A tryptophan on a β-strand was the most distinctive residue of the site, set among leucines and valines and near a small loop rich in glycine and alanine. The target was a Nif11 domain/cupin protein from Prosthecochloris, and the binder a three-helix miniprotein of 73 residues. All structures and binding outcomes here were predicted by a model, and none was measured.

Target sequence: MANVPTEEVAEVLGASVGAAGVRIERIVSPLGHSSPDEGWYDQDEAEWVTVLQGSAGLVYDDGREVVLKEGEYVTIRPHERHRVAWTDKERVTVWLAVFWREGVTGCG

Starting binder: DIEEYFERLRRAAVSLFRNYESGDESALEEFEEALSDLIYKLSGPNPEEVDRFVSAITEDFREFLRKYARRRQ

Folding the sequences together gives this model.
Amino acid sequence: MANVPTEEVAEVLGASVGAAGVRIERIVSPLGHSSPDEGWYDQDEAEWVTVLQGSAGLVYDDGREVVLKEGEYVTIRPHERHRVAWTDKERVTVWLAVFWREGVTGCG
Amino acid sequence: DIEEYFERLRRAAVSLFRNYESGDESALEEFEEALSDLIYKLSGPNPEEVDRFVSAITEDFREFLRKYARRRQ
């Protein structure tokens, strides 16, 4: 077993300026990864994420489950709570994620 | 529609992962264009920063594919 990461590695590839703020990450999940127990991702940004290698299952806090195979994607709305239930046990899972802010709510 | 920009990027990224192992530089060019168009759509008009941003991301993917794709086999 060579060069298989033991922890999820998210590399922030860049962020643009401006009100929308665009952040792009390349994420590599180890074999059979799942989000830490009892935590939900809950983020201000909208997210579009696709699986480029491997596969994964996402689960939302309303119980909905989404399976992503290679080339499939999901868009996650701001504050839509989610977590990774599992990732592929035979291949490292590679994701491309695009985060952006939808509208600014003005003066705080 | 923003969905069409994301769909172009998705197809380009999938193609890049499949074709770069064969040495196809055209897949990198398509990925770069799709990414640039999406970022312009999302972030608005600052072309110099967008160009640098897109180039950095494209180079990261080139390097990643070179290292990880070969080692998977």
């Amino acid at each position: 077993m060579a060069n298989v990461p033991t922890e999820e590695v998210a590399e922030v590839l860049g962020a643009s300026v401006g009100a929308a703020g665009v952040r792009i990450e390349r994420i590599v999940s180890p074999l059979g990864h799942s989000s830490p127990d009892e935590g939900w991702y809950d983020q201000d940004e909208a997210e579009w994420v696709t699986v480029l290698q491997g596969s994964a299952g996402l689960v939302y806090d309303d119980g909905r489950e989404v399976v992503l195979k290679e080339g499939e994607y999901v868009t996650i709305r701001p504050h839509e709570r989610h977590r990774v239930a599992w990732t592929d046990k035979e291949r490292v899972t590679v994701w491309l994620a695009v985060f952006w802010r939808e509208g600014v709510t003005g003066c705080g | 529609d923003i969905e069409e920009y994301f769909e172009r990027l998705r197809r380009a990224a999938v193609s890049l992962f499949r074709n770069y192992e064969s040495g196809d530089e055209s897949a990198l060019e398509e990925f770069e264009e799709a990414l640039s168009d999406l970022i312009y759509k999302l972030s608005g008009p600052n072309p110099e920063e967008v160009d640098r941003f897109v180039s950095a991301i494209t180079e990261d993917f080139r390097e990643f594919l070179r290292k990880y794709a070969r080692r998977r086999q």

That tryptophan, the target's Trp48, faced binder helix 1, while helices 2 and 3 covered target Val22 and Ile24. Each mutant was made from the best binder so far, the parent, and compared with it.

## Mutant 1

With S43A and F64Y, predicted affinity rose. In helix 2, Ser43 had only grazed the target's loop, whereas Ala43 packed on target Val17, as binder Phe53 now did too. In helix 3, Tyr64 kept the phenylalanine's contacts with target Arg26, Val28 and Val94, a partly polar patch that may suit a hydroxyl. Both substitutions were carried forward, their separate effects unknown.

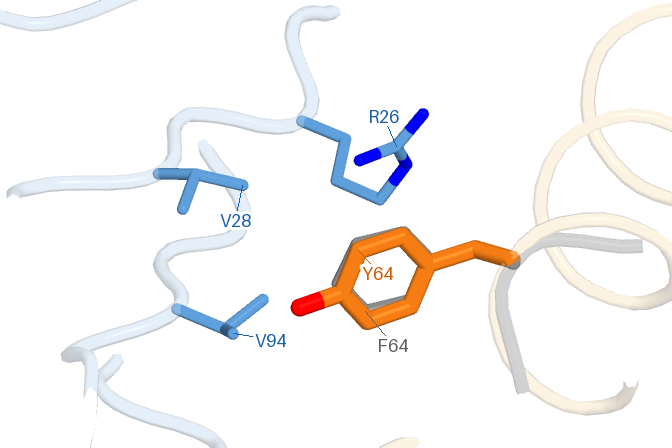
F64Y beside Arg26, Val28 and Val94, with the old side chain gray, the new one orange and target residues blue. The close-ups each come from a single predicted structure, whose polar contacts are dashed; the discussion ignores those that don't recur across predictions.

## Mutant 2

Predicted affinity fell sharply with F6Y, L9M, L42Q and I57L. The parent's Phe6, Leu9 and Leu42 had covered nonpolar surface including target Trp48 and Trp100, and its Ile57 had met target Leu13 and Ile24. Added polarity may have hurt, but the mutant had no reliable pose to examine.

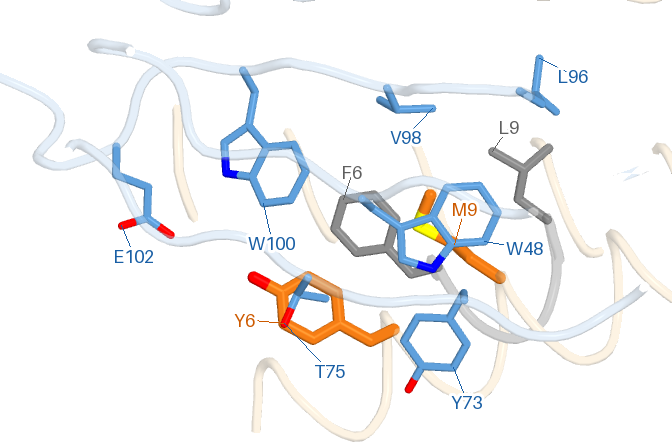
F6Y and L9M near target Trp48, Leu96, Val98 and Trp100.

## Mutant 3

F53Y and Y64P, both in helix 3, lowered predicted affinity greatly. Tyr53 hydrogen-bonded to the backbone of target Val22 but gave up packing on target Val17 and Ile24. Pro64 kept only target Arg26, losing Val28 and Val94, and proline probably strained the helix.

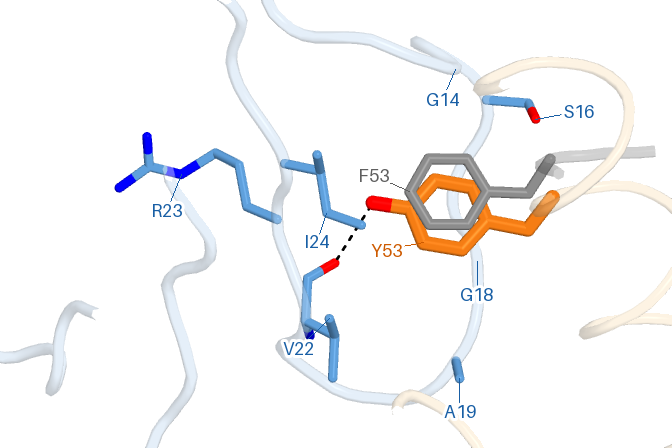
F53Y near target Gly14, Gly18, Val22 and Ile24.

## Mutant 4

L42Y and F61Y brought a steep fall in predicted affinity. Binder Leu42 had lain against target Val22 and Trp100, and binder Phe61 against target Leu13, Arg26 and Leu96. Tyrosine may have been too bulky or polar in these places, though the mutant could not be placed with confidence.

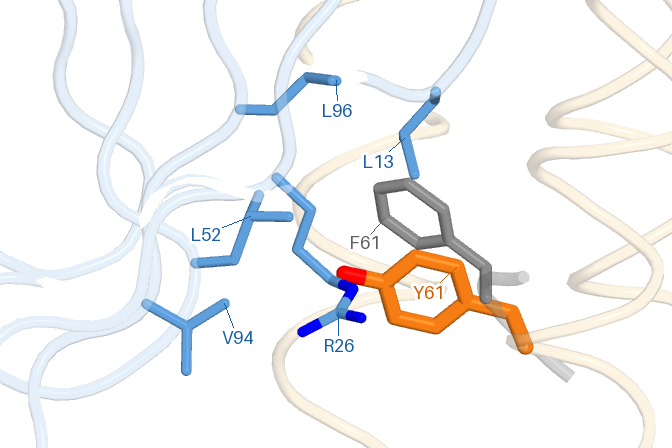
F61Y, overlaid on the parent's pose, near target Leu13, Arg26 and Leu96.

## Mutant 5

For F6N with I57V, predicted affinity fell a long way. Val57 retained target Leu13 and Ile24. The small, polar Asn6 held target Trp48 but lost Val98 and Trp100, and binder Leu9 also left that first tryptophan. The lost ring was the likelier cause.

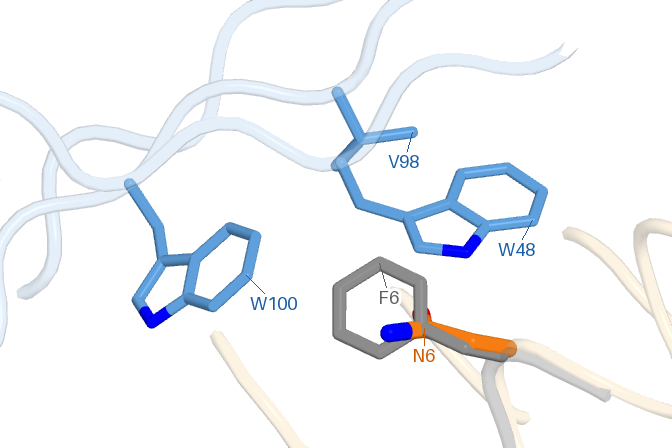
F6N beside target Trp48, Val98 and Trp100.

## Mutant 6

F6W, V14N, L35R and L38A sent predicted affinity far down. Besides enlarging the binder's Phe6 ring, they shortened Leu38, which had packed on target Val98, and put polar groups where it had brushed target Leu52 and Ile24. Without a trustworthy pose, the cause stayed open.

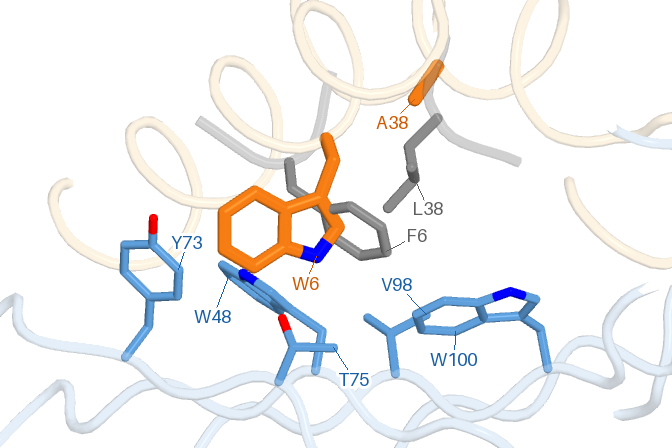
F6W and L38A, overlaid on the parent's pose, near target Trp48, Val98 and Trp100.

## Mutant 7

A large fall in predicted affinity followed F6L, V14N, F17L and E49L. Helix 1 gave up two rings, including Phe17, which had covered target Leu52 and Val94; binder Glu49 had touched target Val17. Leucines may have covered too little surface, but this pose was also uncertain.

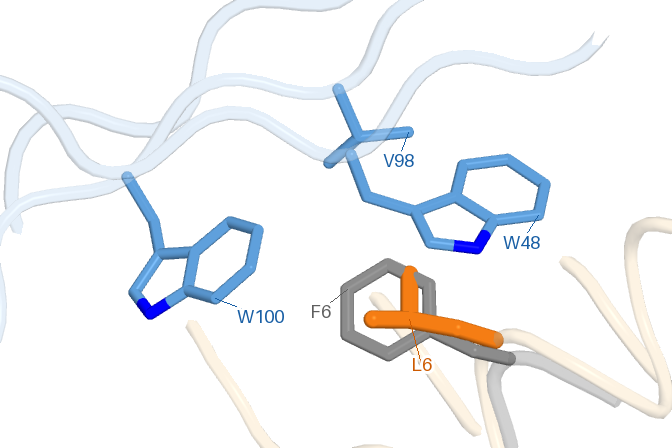
F6L beside target Trp48, Val98 and Trp100.

## Mutant 8

Predicted affinity rose with A43S, P45A, I57V and D60K. The restored Ser43 kept target Val17, added Val22 and made backbone-to-backbone hydrogen bonds with target Ala19 and Ala20. Replacing the nearby loop proline with Ala45, which only skimmed the target, may have let the backbone settle there.

In helix 3, Val57 preserved the isoleucine's contacts. Lys60 traded a salt bridge with target Arg26 for a hydrogen bond to the backbone of target Val12, still packing on Leu13. All four substitutions passed into the new parent, with none individually credited.

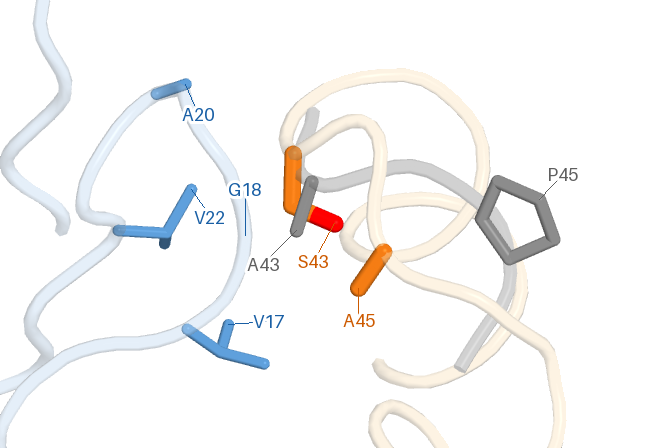
A43S and P45A beside target Val17, Gly18, Ala20 and Val22.

## Mutant 9

S43F and R71Y made predicted affinity fall. Phe43 packed on target Ala20, Gly21 and Val22, but the backbone hydrogen bonds disappeared and binder Leu42 left target Val22, suggesting crowding. At the end of helix 3, Tyr71 scarcely reached target Asn3, where arginine had packed.

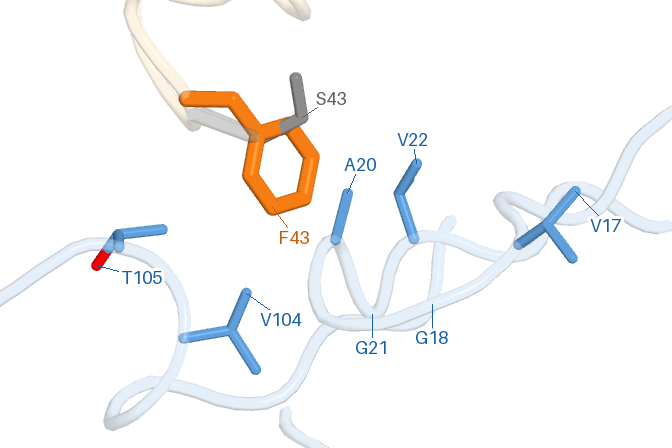
S43F near target Val17, Ala20, Gly21 and Val22.

## Mutant 10

F31W with R71L left predicted affinity about level, and the parent was kept. In helix 2, Trp31 turned a glancing contact with target Leu96 into packing, while Leu71 lost target Asn3. Either both changes mattered little or they cancelled.

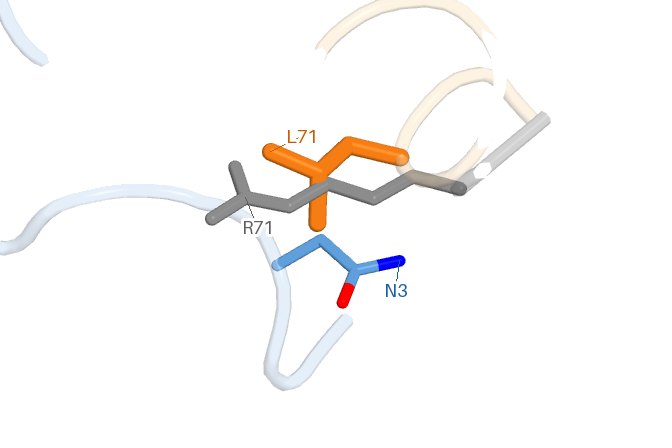
R71L near target Asn3.

## Mutant 11

Predicted affinity fell with E3D, L9N, L42I and V57T. In helix 1, the shorter Asp3 lost the hydrogen bond to target Tyr73, and polar Asn9 left target Trp48. Ile42 and Thr57 kept their packing, the threonine adding a hydrogen bond to target Leu13's backbone, so helix 1 seemed the likelier source.

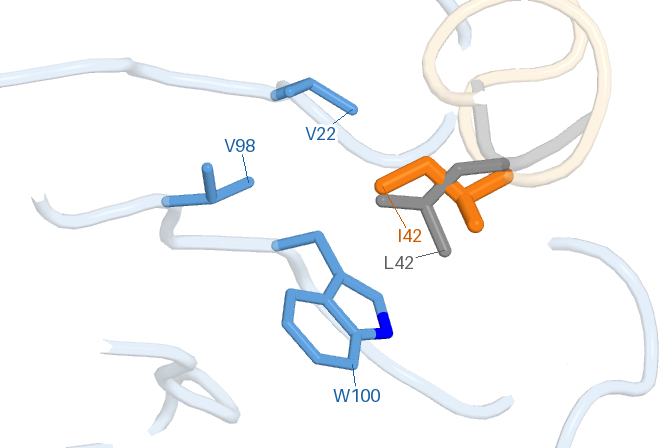
L42I beside target Val22, Val98 and Trp100.

## Mutant 12

V14L and E48A barely moved predicted affinity and were not retained. In helix 1, Leu14 packed on target Leu52 and Gly71, which valine had only brushed, without evident benefit. Binder position 48 made no lasting contact before or after.

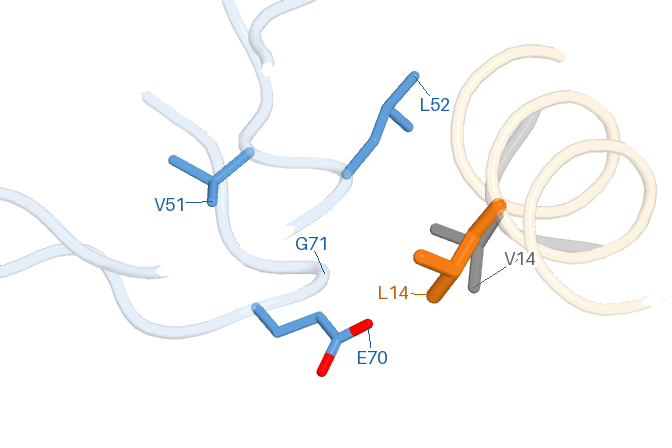
V14L beside target Leu52 and Gly71.

## Mutant 13

With F6Q and E49Y, predicted affinity fell. Gln6 kept target Trp48 and hydrogen-bonded to Thr75 but lost Val98 and Trp100. Neither that bond nor binder Tyr49's closer packing on target Val17 appeared to make up for the lost nonpolar cover.

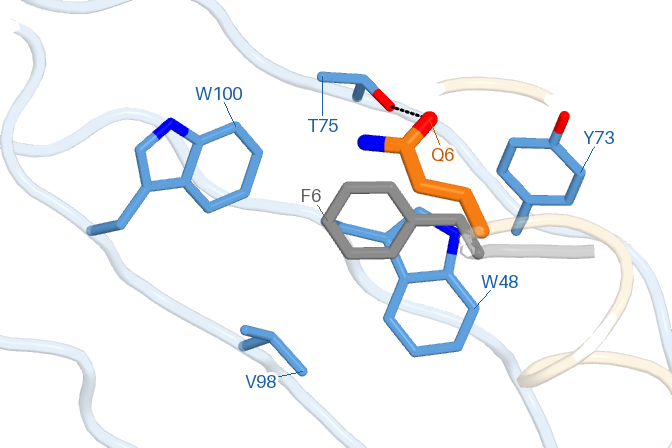
F6Q near target Trp48, Thr75, Val98 and Trp100.

## Mutant 14

E3D, L9D, R10F and Y68L cut predicted affinity heavily. Asp9 left target Trp48, a poor neighbour for a carboxylate. Phe10 still packed there but lacked arginine's hydrogen bond to the backbone of target Gly71 and its packing on Tyr73. Asp3 and Leu68 dropped hydrogen bonds to target Tyr73 and Gln53, respectively.

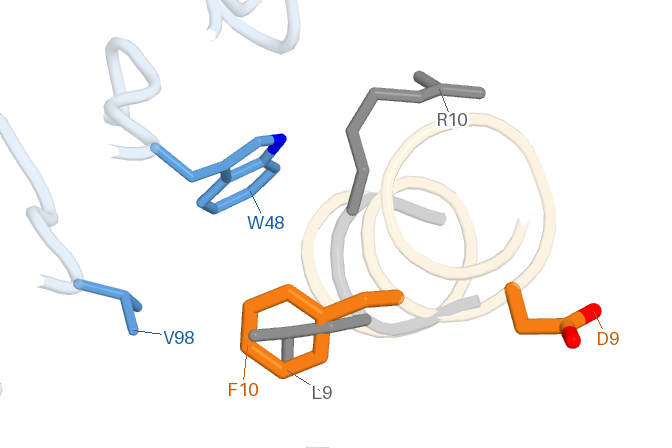
R10F and L9D near target Trp48 and Val98, with the parent overlaid on the mutant's pose.

## Mutant 15

Predicted affinity fell for F17K with G44K. Lys17 kept target Leu52 and formed a salt bridge with Glu70, but lost target Gln53 and Val94 and approached the like-charged Arg91. A ring probably suited this patch better. Loop residue 44 of the binder made no steady contact in either form.

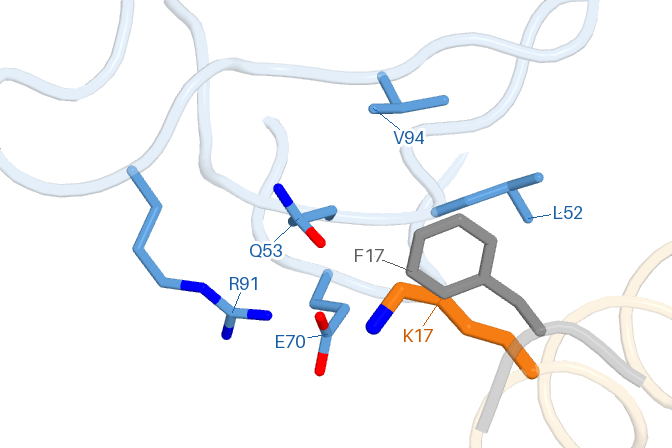
F17K near target Leu52, Gln53, Glu70, Arg91 and Val94.

## Mutant 16

S43A and Y68E left predicted affinity essentially unchanged, so the parent stood. Ala43 packed on target Gly18 without the backbone hydrogen bonds, and Glu68 lost target Gln53. Those bonds seemed dispensable, or were offset by new packing, such as binder Leu38 on target Val98.

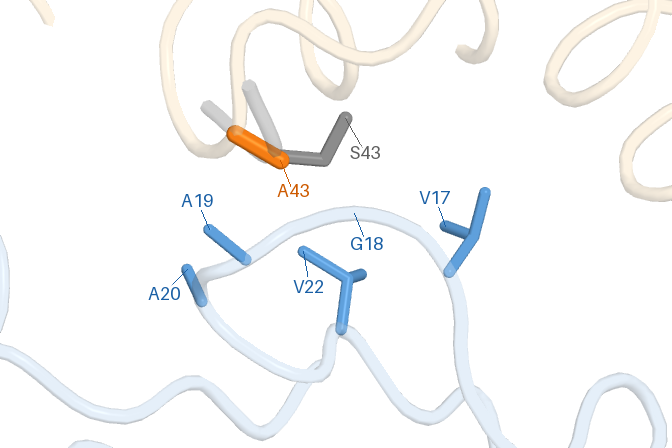
S43A beside target Val17, Gly18, Ala19 and Ala20.

## Mutant 17

A13Y, V57N, F61Y and Y64W produced a large fall in predicted affinity. The pose shifted, perhaps to accommodate three enlarged side chains. Tyr13 gained packing on target Leu52 and Leu96 and a hydrogen bond to Arg26. However, Asn57 left target Leu13 and Ile24, Tyr61 lost target Leu52, and Trp64 exchanged target Val28 for Leu13.

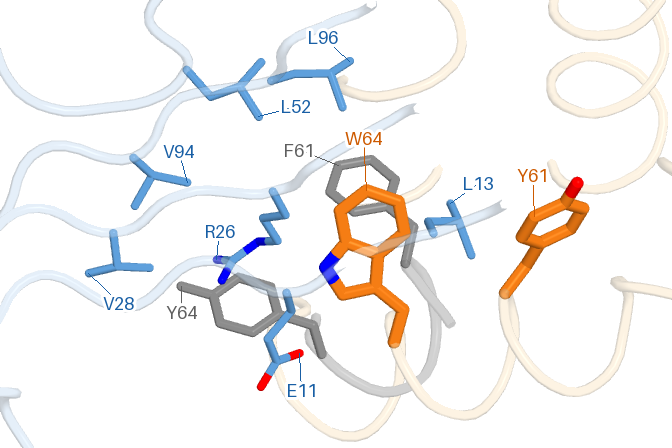
Y64W and F61Y near target Leu13, Arg26, Val28 and Leu52.

## What the target wants

Mutant 8 was the best design, with a confidently modelled interface and higher predicted affinity than the start. It carried P45A, I57V, D60K and F64Y, with position 43 back at serine.

Final binder: DIEEYFERLRRAAVSLFRNYESGDESALEEFEEALSDLIYKLSGANPEEVDRFVSAVTEKFREYLRKYARRRQ

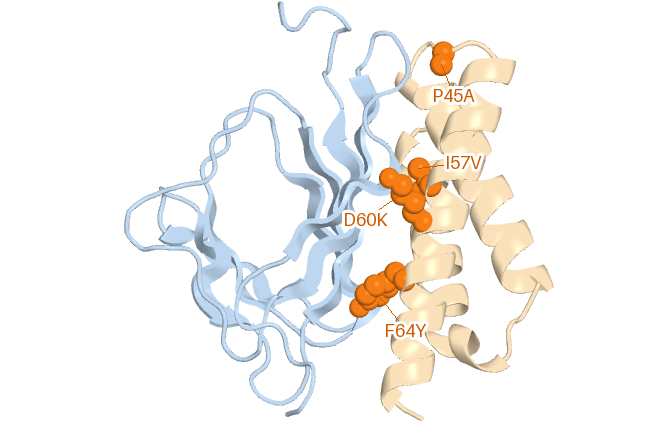
The final complex, with the target pale blue, the binder pale orange and side chains that differ from the start as orange spheres.

Because substitutions came in groups, preferences at single positions remained inferences. The predictions favored binder Phe6 across target Trp48, Val98 and Trp100; every mutant replacing it fared worse. They also favored Leu9 and Arg10 beside target Trp48, and Phe17 over target Leu52 and Val94.

In helix 2, they favored aliphatic Leu42 against target Val22 and Trp100, and a small serine or alanine at 43 beside the target's loop. In helix 3, they favored Phe53 and an aliphatic residue such as Val57 over target Ile24, Phe61 over target Leu13 and Leu52, and Tyr64 against target Arg26 and Val28. Binder positions 14, 31, 48, 68 and 71 tolerated some change.

The predictions argued against proline within helix 3, bulk at binder position 43, tyrosine at 61, and trading nonpolar packing for a new hydrogen bond or salt bridge.